# Fitting an antibody to a nuclease surface

A binder at this site must handle two kinds of chemistry at once. A helical stretch presents charged and polar groups that are costly to strip of water, while nearby strands offer hydrophobic side chains that call for a close fit. The target is a Phage-Barnase-EndoU-ColicinE5/D-RelE like nuclease 2 domain-containing protein from a Candidatus Aenigmatarchaeota archaeon, and the binder is an antibody Fv.

Target sequence: MHLFKDKFGRNIRLTEERLQHIITDHPELLKPTGKIEETLMFPSIVIKSEDDPYVWLYYRPYKVFTRQKSFLLVIVKISNGEGFAITAFFVKNLQKGEVVWKA

Starting antibody: VH: QVQLLQSGAELVRPGASVTLSCKASGYFSSFDVIHWVKQTPVRGLDWIGAFELISSYAASNQKVKGRAILTADKSSSTAYMELRSLTSEDSAVYYCTRTNFVYDDRVWGTGTTVTVSS VL: DVLMTQTPLSLPVSLGGQASISCRSSQSLTLSDGTTFLEWYLQKPGQSPKLLIYKGSNRFSGVPDRFSGSGSGTDFTLKISRVETEDLGVYYCFQSISPDKTFGGGTKLEIK

All structures and changes in binding described here come from a prediction model, not from measurement. Numbering runs sequentially along each chain. Antibody residues are labelled heavy or light, and unlabelled residues belong to the target. Each variant is built from, and compared with, the best design so far, called the incumbent.

## Variant 1: heavy I54V

Heavy I54V underperforms the starting design in silico. In CDR-H2, heavy Ile54 rests against Leu73, Phe89 and Gln95, and makes a backbone hydrogen bond with Gln95. Valine, one carbon smaller, keeps Phe89 and meets Ile75 but loses the rest. Those losses probably outweigh the gains, which include a contact between heavy Phe101 and His21. The starting design remains the incumbent.

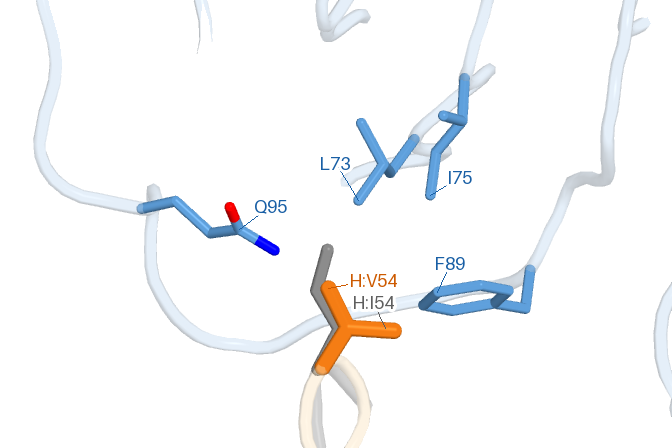
Heavy I54V beside Leu73, Ile75, Phe89 and Gln95, with the old side chain gray, the new one orange and target residues blue. The close-ups each come from a single predicted structure, whose polar contacts are dashed; the discussion ignores those that don't recur across predictions.

## Variant 2: light S96T and I97Q

Light S96T and I97Q, both in CDR-L3, together rank worse and are discarded. Light Ser96 only grazes Thr24, and threonine finds no lasting partner. At light position 97, glutamine preserves the backbone hydrogen bond to Thr24 but gives up isoleucine's packing against Gln20. The bond from heavy Ile54 to Gln95 also disappears, so the cost may be spread across the interface.

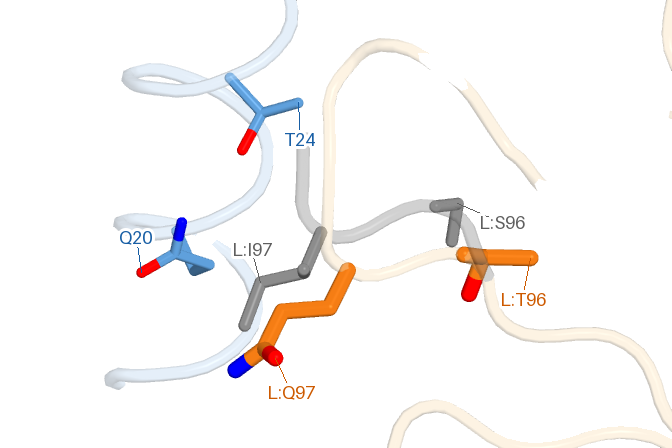
Light S96T and I97Q with target Gln20 and Thr24.

## Variant 3: heavy Y103N

Heavy Y103N is a better predicted binder and becomes the incumbent. Heavy Tyr103, in CDR-H3, hydrogen-bonds to Asp52, whereas asparagine has no persistent contact with the target. The contacts alone do not explain the gain. Perhaps the bond does not repay the cost of accommodating a large ring and desolvating a carboxylate.

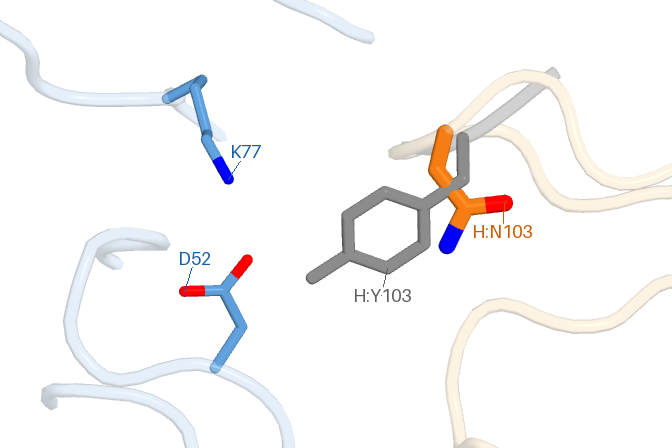
Heavy Y103N with target Asp52 and Lys77.

## Variant 4: heavy F101L, light F37L and light K101R

The combination of heavy F101L, light F37L and light K101R outperforms the incumbent in silico, and all three carry forward. Heavy Phe101 in CDR-H3 lies against Ile75, Ile86 and Thr87, while leucine only brushes Arg18, His21, Ile86 and Thr87. In CDR-L1, light Phe37 covers Glu17 and Gln20, but its replacement just reaches Glu17. Light Arg101 in CDR-L3 keeps lysine's salt bridge to Asp25.

Elsewhere, heavy Tyr57 gains contact with Asp25 and heavy Val102 with Lys77, while heavy Ile54 leaves Leu73. Removing the rings may let the loops settle differently, but no single substitution can be credited.

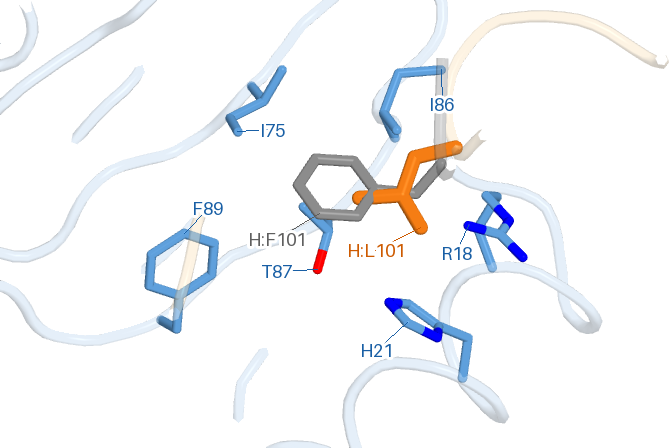
Heavy F101L among target Arg18, His21, Ile75, Ile86, Thr87 and Phe89.

## Variant 5: heavy V102T and light L31I

With heavy V102T and light L31I, the design ranks lower, and neither is kept. Heavy Val102 in CDR-H3 touches Val55 and Lys77; threonine moves to Ile86. Light Ile31 in CDR-L1 retains leucine's partners, Glu16, Glu17 and Gln20. A hydroxyl beside a hydrophobic strand is a plausible liability, though the altered branching at light position 31 could also contribute.

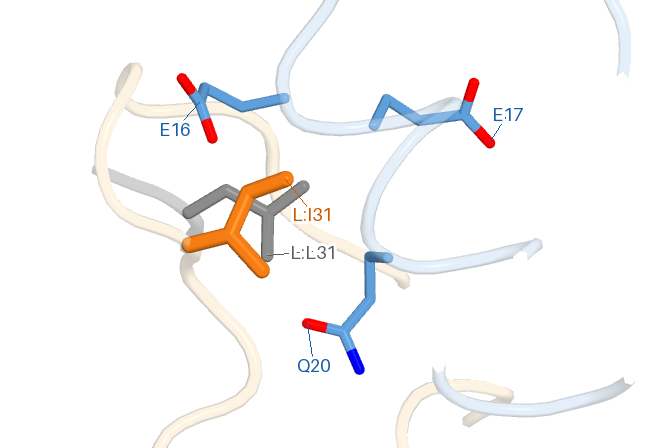
Light L31I with target Glu16, Glu17 and Gln20.

## Variant 6: heavy I54V

Made in the present incumbent, heavy I54V ranks about the same and is not adopted. Valine keeps Ile75 and Phe89 and loses only the contact with Gln95. Heavy Ile54 no longer has the Leu73 contact or backbone hydrogen bond it had at the start, which may explain why shortening it now costs so little.

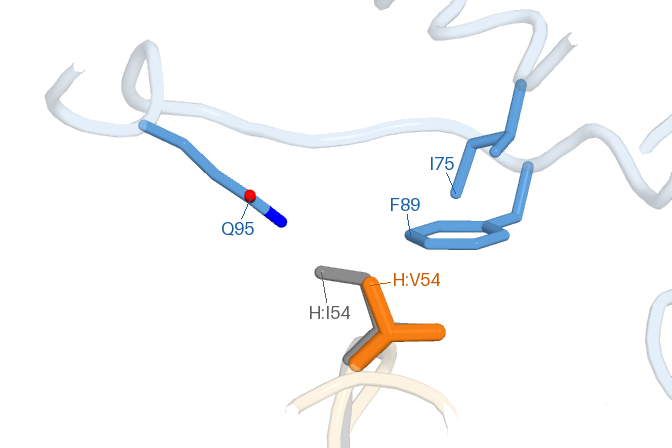
Heavy I54V with target Ile75, Phe89 and Gln95.

## Variant 7: heavy I54L

Heavy I54L is a far poorer predicted binder, so isoleucine stays. Both isomers touch Ile75, Phe89 and Gln95, leaving no change in partners to account for the drop. Isoleucine and valine branch at the beta carbon, whereas leucine branches farther out. The position may therefore depend on shape, or on the backbone conformation that beta branching encourages.

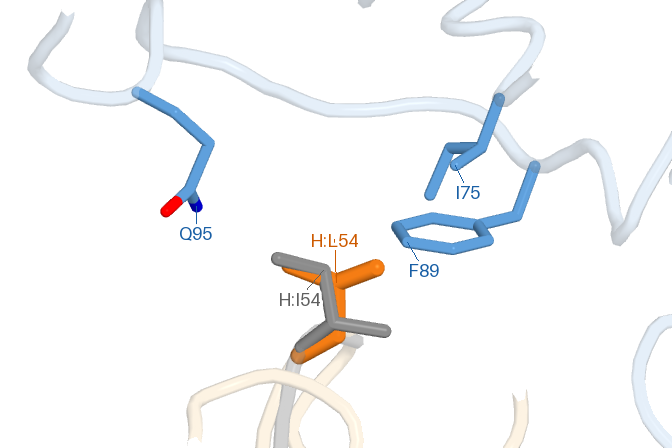
Heavy I54L with target Ile75, Phe89 and Gln95.

## Variant 8: heavy Y57W

Heavy Y57W leaves the ranking essentially unchanged and is set aside. Heavy Tyr57 in CDR-H2 leans on Asp25 and His26. Tryptophan does likewise and adds a hydrogen bond to the Asp25 backbone, while light Ile97 gains contacts with Gln20 and Thr24. A new bond at the interface may do little more than replace one made with water.

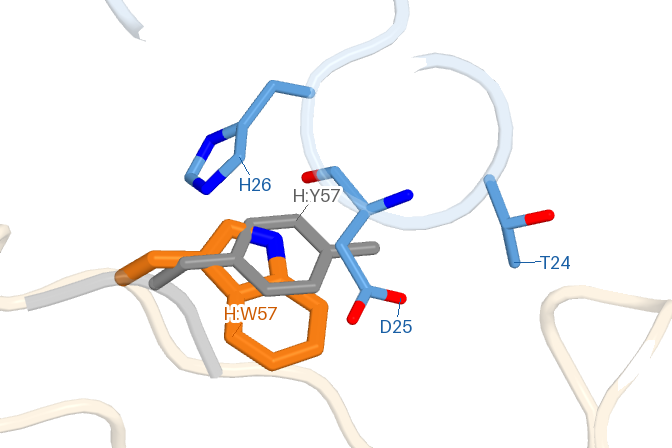
Heavy Y57W with target Thr24, Asp25 and His26.

## Variant 9: light T35H and I97V

Together, light T35H and I97V underperform in silico and are dropped. Light Thr35 in CDR-L1 sits against Glu17, but the bulkier histidine meets Thr15 instead. Light Val97 only skims Gln20, without the backbone hydrogen bond that isoleucine makes there. Light Leu31 also loses Glu16 and Gln20, suggesting a poorer fit along the helix despite a new bond from light Asp33 to the Glu16 backbone.

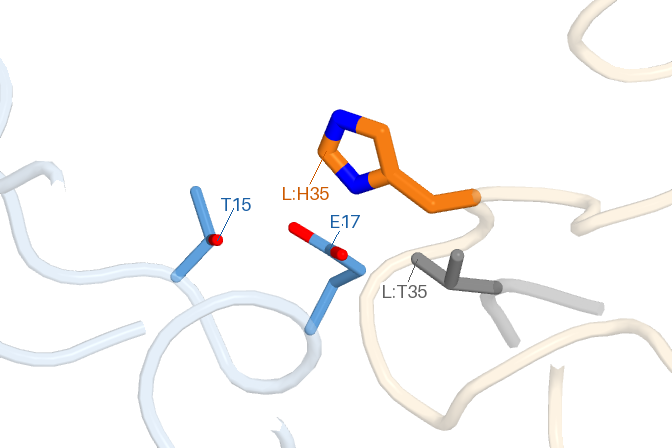
Light T35H with target Thr15 and Glu17.

## Variant 10: heavy Y57H and V102L

Pairing heavy Y57H with V102L gives a design level with the incumbent, which stands. Histidine keeps tyrosine's contact with His26 and trades packing against Asp25 for a hydrogen bond to its backbone. Leucine keeps valine's contact with Val55 and exchanges Lys77 for Ile86. Both substitutions may be neutral, or their effects may cancel.

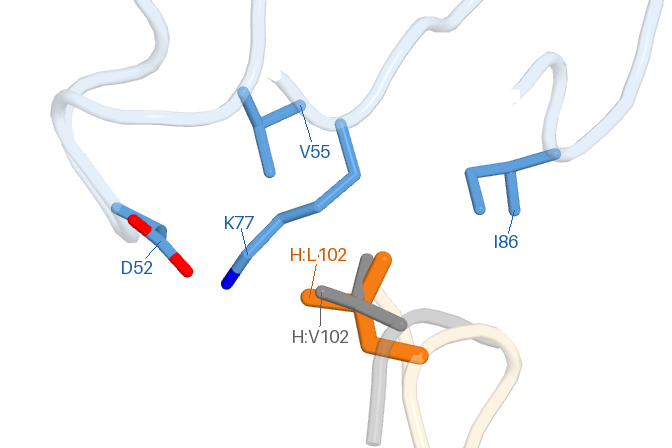
Heavy V102L with target Asp52, Val55, Lys77 and Ile86.

## Variant 11: light P99S

Light P99S ranks neither higher nor lower to any clear degree, and proline is retained. Light Pro99 in CDR-L3 rests on Thr24, which serine scarcely reaches. Light Ile97 meanwhile gains packing against Gln20. Neither the proline's contact nor its rigidity appears essential.

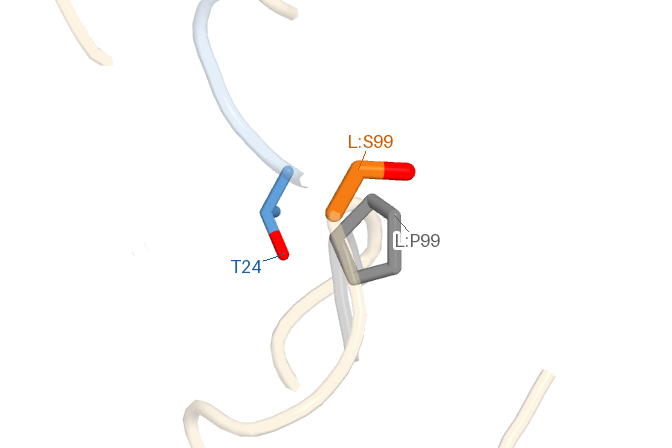
Light P99S with target Thr24.

## Variant 12: light S32D

For light S32D the prediction holds steady, and the incumbent is unchanged. Light Ser32 in CDR-L1 makes only glancing contact with Glu16, and aspartate has no stable partner. The added negative charge probably stays in water, which would explain why it is tolerated near an acidic helix.

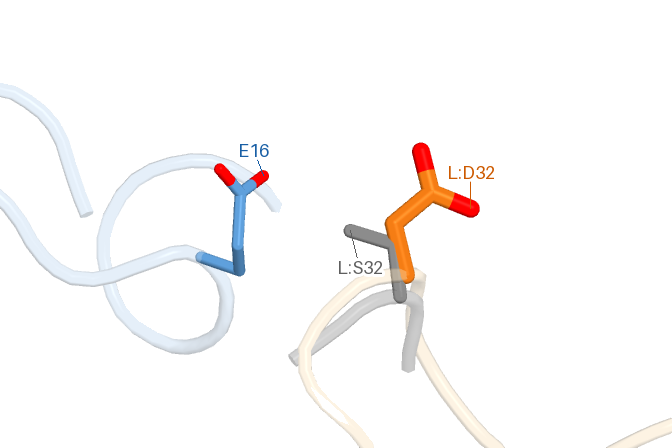
Light S32D with target Glu16.

## Variant 13: light I97S

Light I97S performs on a par with the incumbent in silico and is not carried forward. Serine loses the backbone hydrogen bond to Gln20, keeping only a faint contact, and light Leu31 also parts from Gln20. Isoleucine thus seems dispensable here, a caution against blaming light position 97 alone for the results of variants 2 and 9.

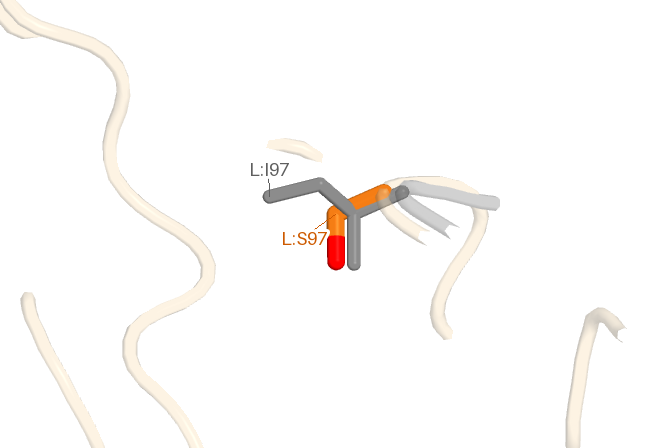
Light I97S, with no target residue close enough to be drawn.

## Variant 14: light L31R

Light L31R ranks far worse and is rejected. Light Leu31 lies along Glu16, Glu17 and Gln20. Arginine forms a salt bridge with Glu17 and reaches Phe84, but it leaves Glu16 and Gln20 and brings its positive charge close to Arg18. Across the interface, heavy Glu52 and heavy Tyr57 both lose His26. Repulsion and a shifted pose probably cost more than the salt bridge returns.

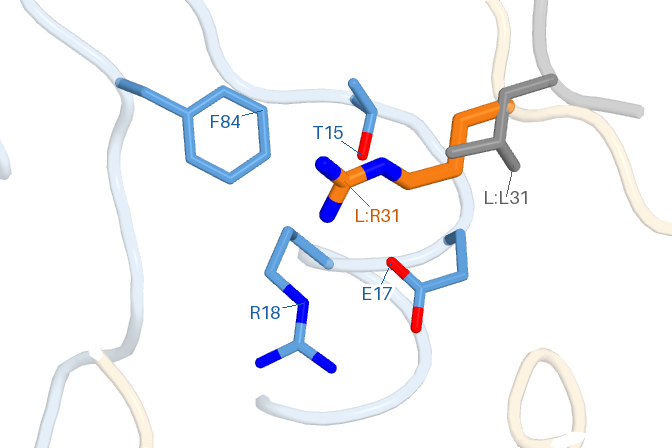
Light L31R with target Thr15, Glu17, Arg18 and Phe84, the old binder laid onto the new pose.

## Variant 15: heavy I54N and S55D

Heavy I54N with S55D yields a much poorer predicted binder, and the incumbent remains. Asparagine keeps Phe89 and Gln95, adding a hydrogen bond to the latter, but loses Ile75. Aspartate, like heavy Ser55 before it, lies against Phe89. The pair removes a beta-branched hydrophobic side chain from CDR-H2 and sets a carboxylate against an aromatic ring. Either could be costly, and this variant cannot separate them.

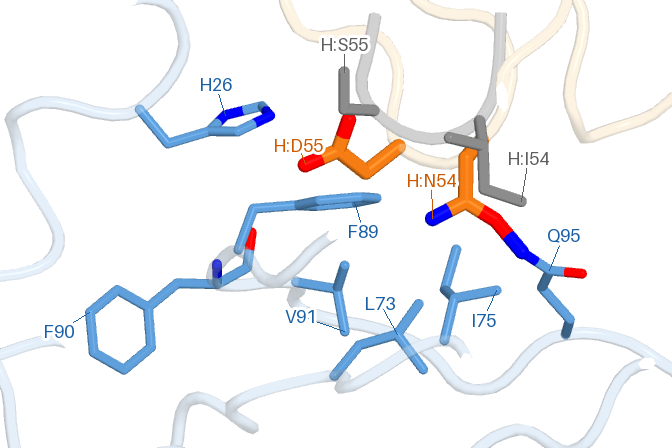
Heavy I54N and S55D with target residues including Leu73, Ile75, Phe89 and Gln95.

## Variant 16: light D33T

With light D33T, the design ranks far lower, so aspartate is kept. Both side chains touch Glu16 from CDR-L1, and the contacts offer no explanation. Although removing a negative charge beside a glutamate looks sensible, light Asp33 may help shape its loop, as aspartates in turns often do.

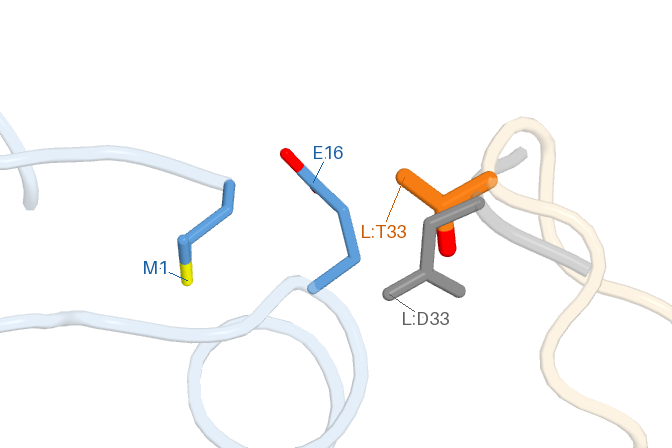
Light D33T with target Met1 and Glu16.

## Variant 17: heavy F31L and V102L

Heavy F31L combined with V102L outperforms the incumbent in silico and replaces it. In CDR-H1, heavy Phe31 contacts Ser49, Asp51, Val55 and Ile75, whereas leucine turns to Ile86. Heavy Leu102 leaves valine's partner Val55, keeps Lys77 and adds Phe84 and Ile86. Heavy Leu101 also gains a backbone hydrogen bond with Arg18 and firmer contact with Thr87.

The leucines converge on Ile86, plausibly forming a better-fitting hydrophobic cluster. Heavy V102L brings no net gain alongside heavy Y57H, but neither of the present substitutions is tested alone, so the credit belongs to the pair.

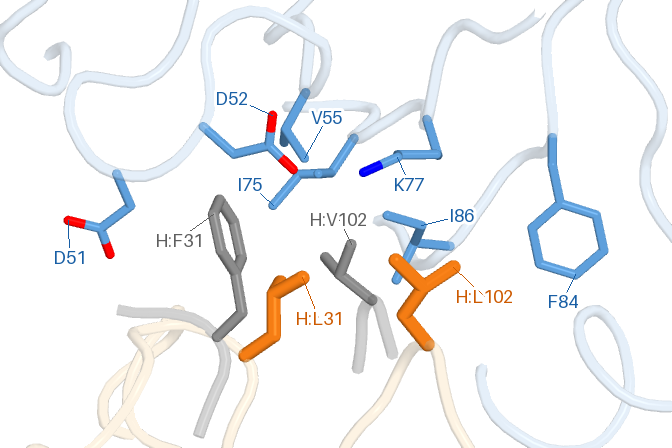
Heavy F31L and V102L with target residues including Val55, Ile75, Lys77, Phe84 and Ile86.

## The resulting design

Variant 17 is the best overall. It carries heavy F31L, F101L, V102L and Y103N, plus light F37L and K101R. It ranks far higher than the starting antibody, and its interface is predicted with confidence.

Final antibody: VH: QVQLLQSGAELVRPGASVTLSCKASGYFSSLDVIHWVKQTPVRGLDWIGAFELISSYAASNQKVKGRAILTADKSSSTAYMELRSLTSEDSAVYYCTRTNLLNDDRVWGTGTTVTVSS VL: DVLMTQTPLSLPVSLGGQASISCRSSQSLTLSDGTTLLEWYLQKPGQSPKLLIYKGSNRFSGVPDRFSGSGSGTDFTLKISRVETEDLGVYYCFQSISPDRTFGGGTKLEIK

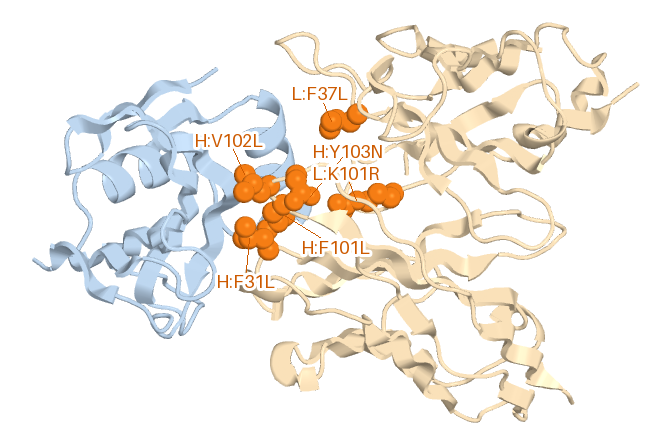
The final complex, with the target pale blue, the antibody pale orange and side chains that differ from the start as orange spheres.

## What this target wants from a binder

On the strands, the predictions favor medium-sized aliphatic side chains. Leucines at heavy positions 31, 101 and 102 gather around Ile86, though their individual contributions are unresolved. Heavy position 54 favors a beta-branched hydrophobic residue against Ile75 and Phe89, with isoleucine the safest choice, and heavy position 103 favors asparagine over tyrosine.

Along the helix, the favored arrangement keeps light Leu31, Asp33 and Thr35 against Glu16, Glu17 and Gln20, and a positive charge at light position 101 opposite Asp25. In the loops, heavy Ser30 and heavy Lys74 engage Asp51, and heavy Glu52 hydrogen-bonds to His26, although these positions are untested. Heavy position 57 and light positions 32, 97 and 99 tolerate some variation.

The predictions argue against leucine at heavy position 54, an asparagine and aspartate pair facing Phe89, arginine at light position 31 near Arg18, and threonine at light position 33. Across this site, they appear to reward shape and fit more reliably than an added hydrogen bond or salt bridge.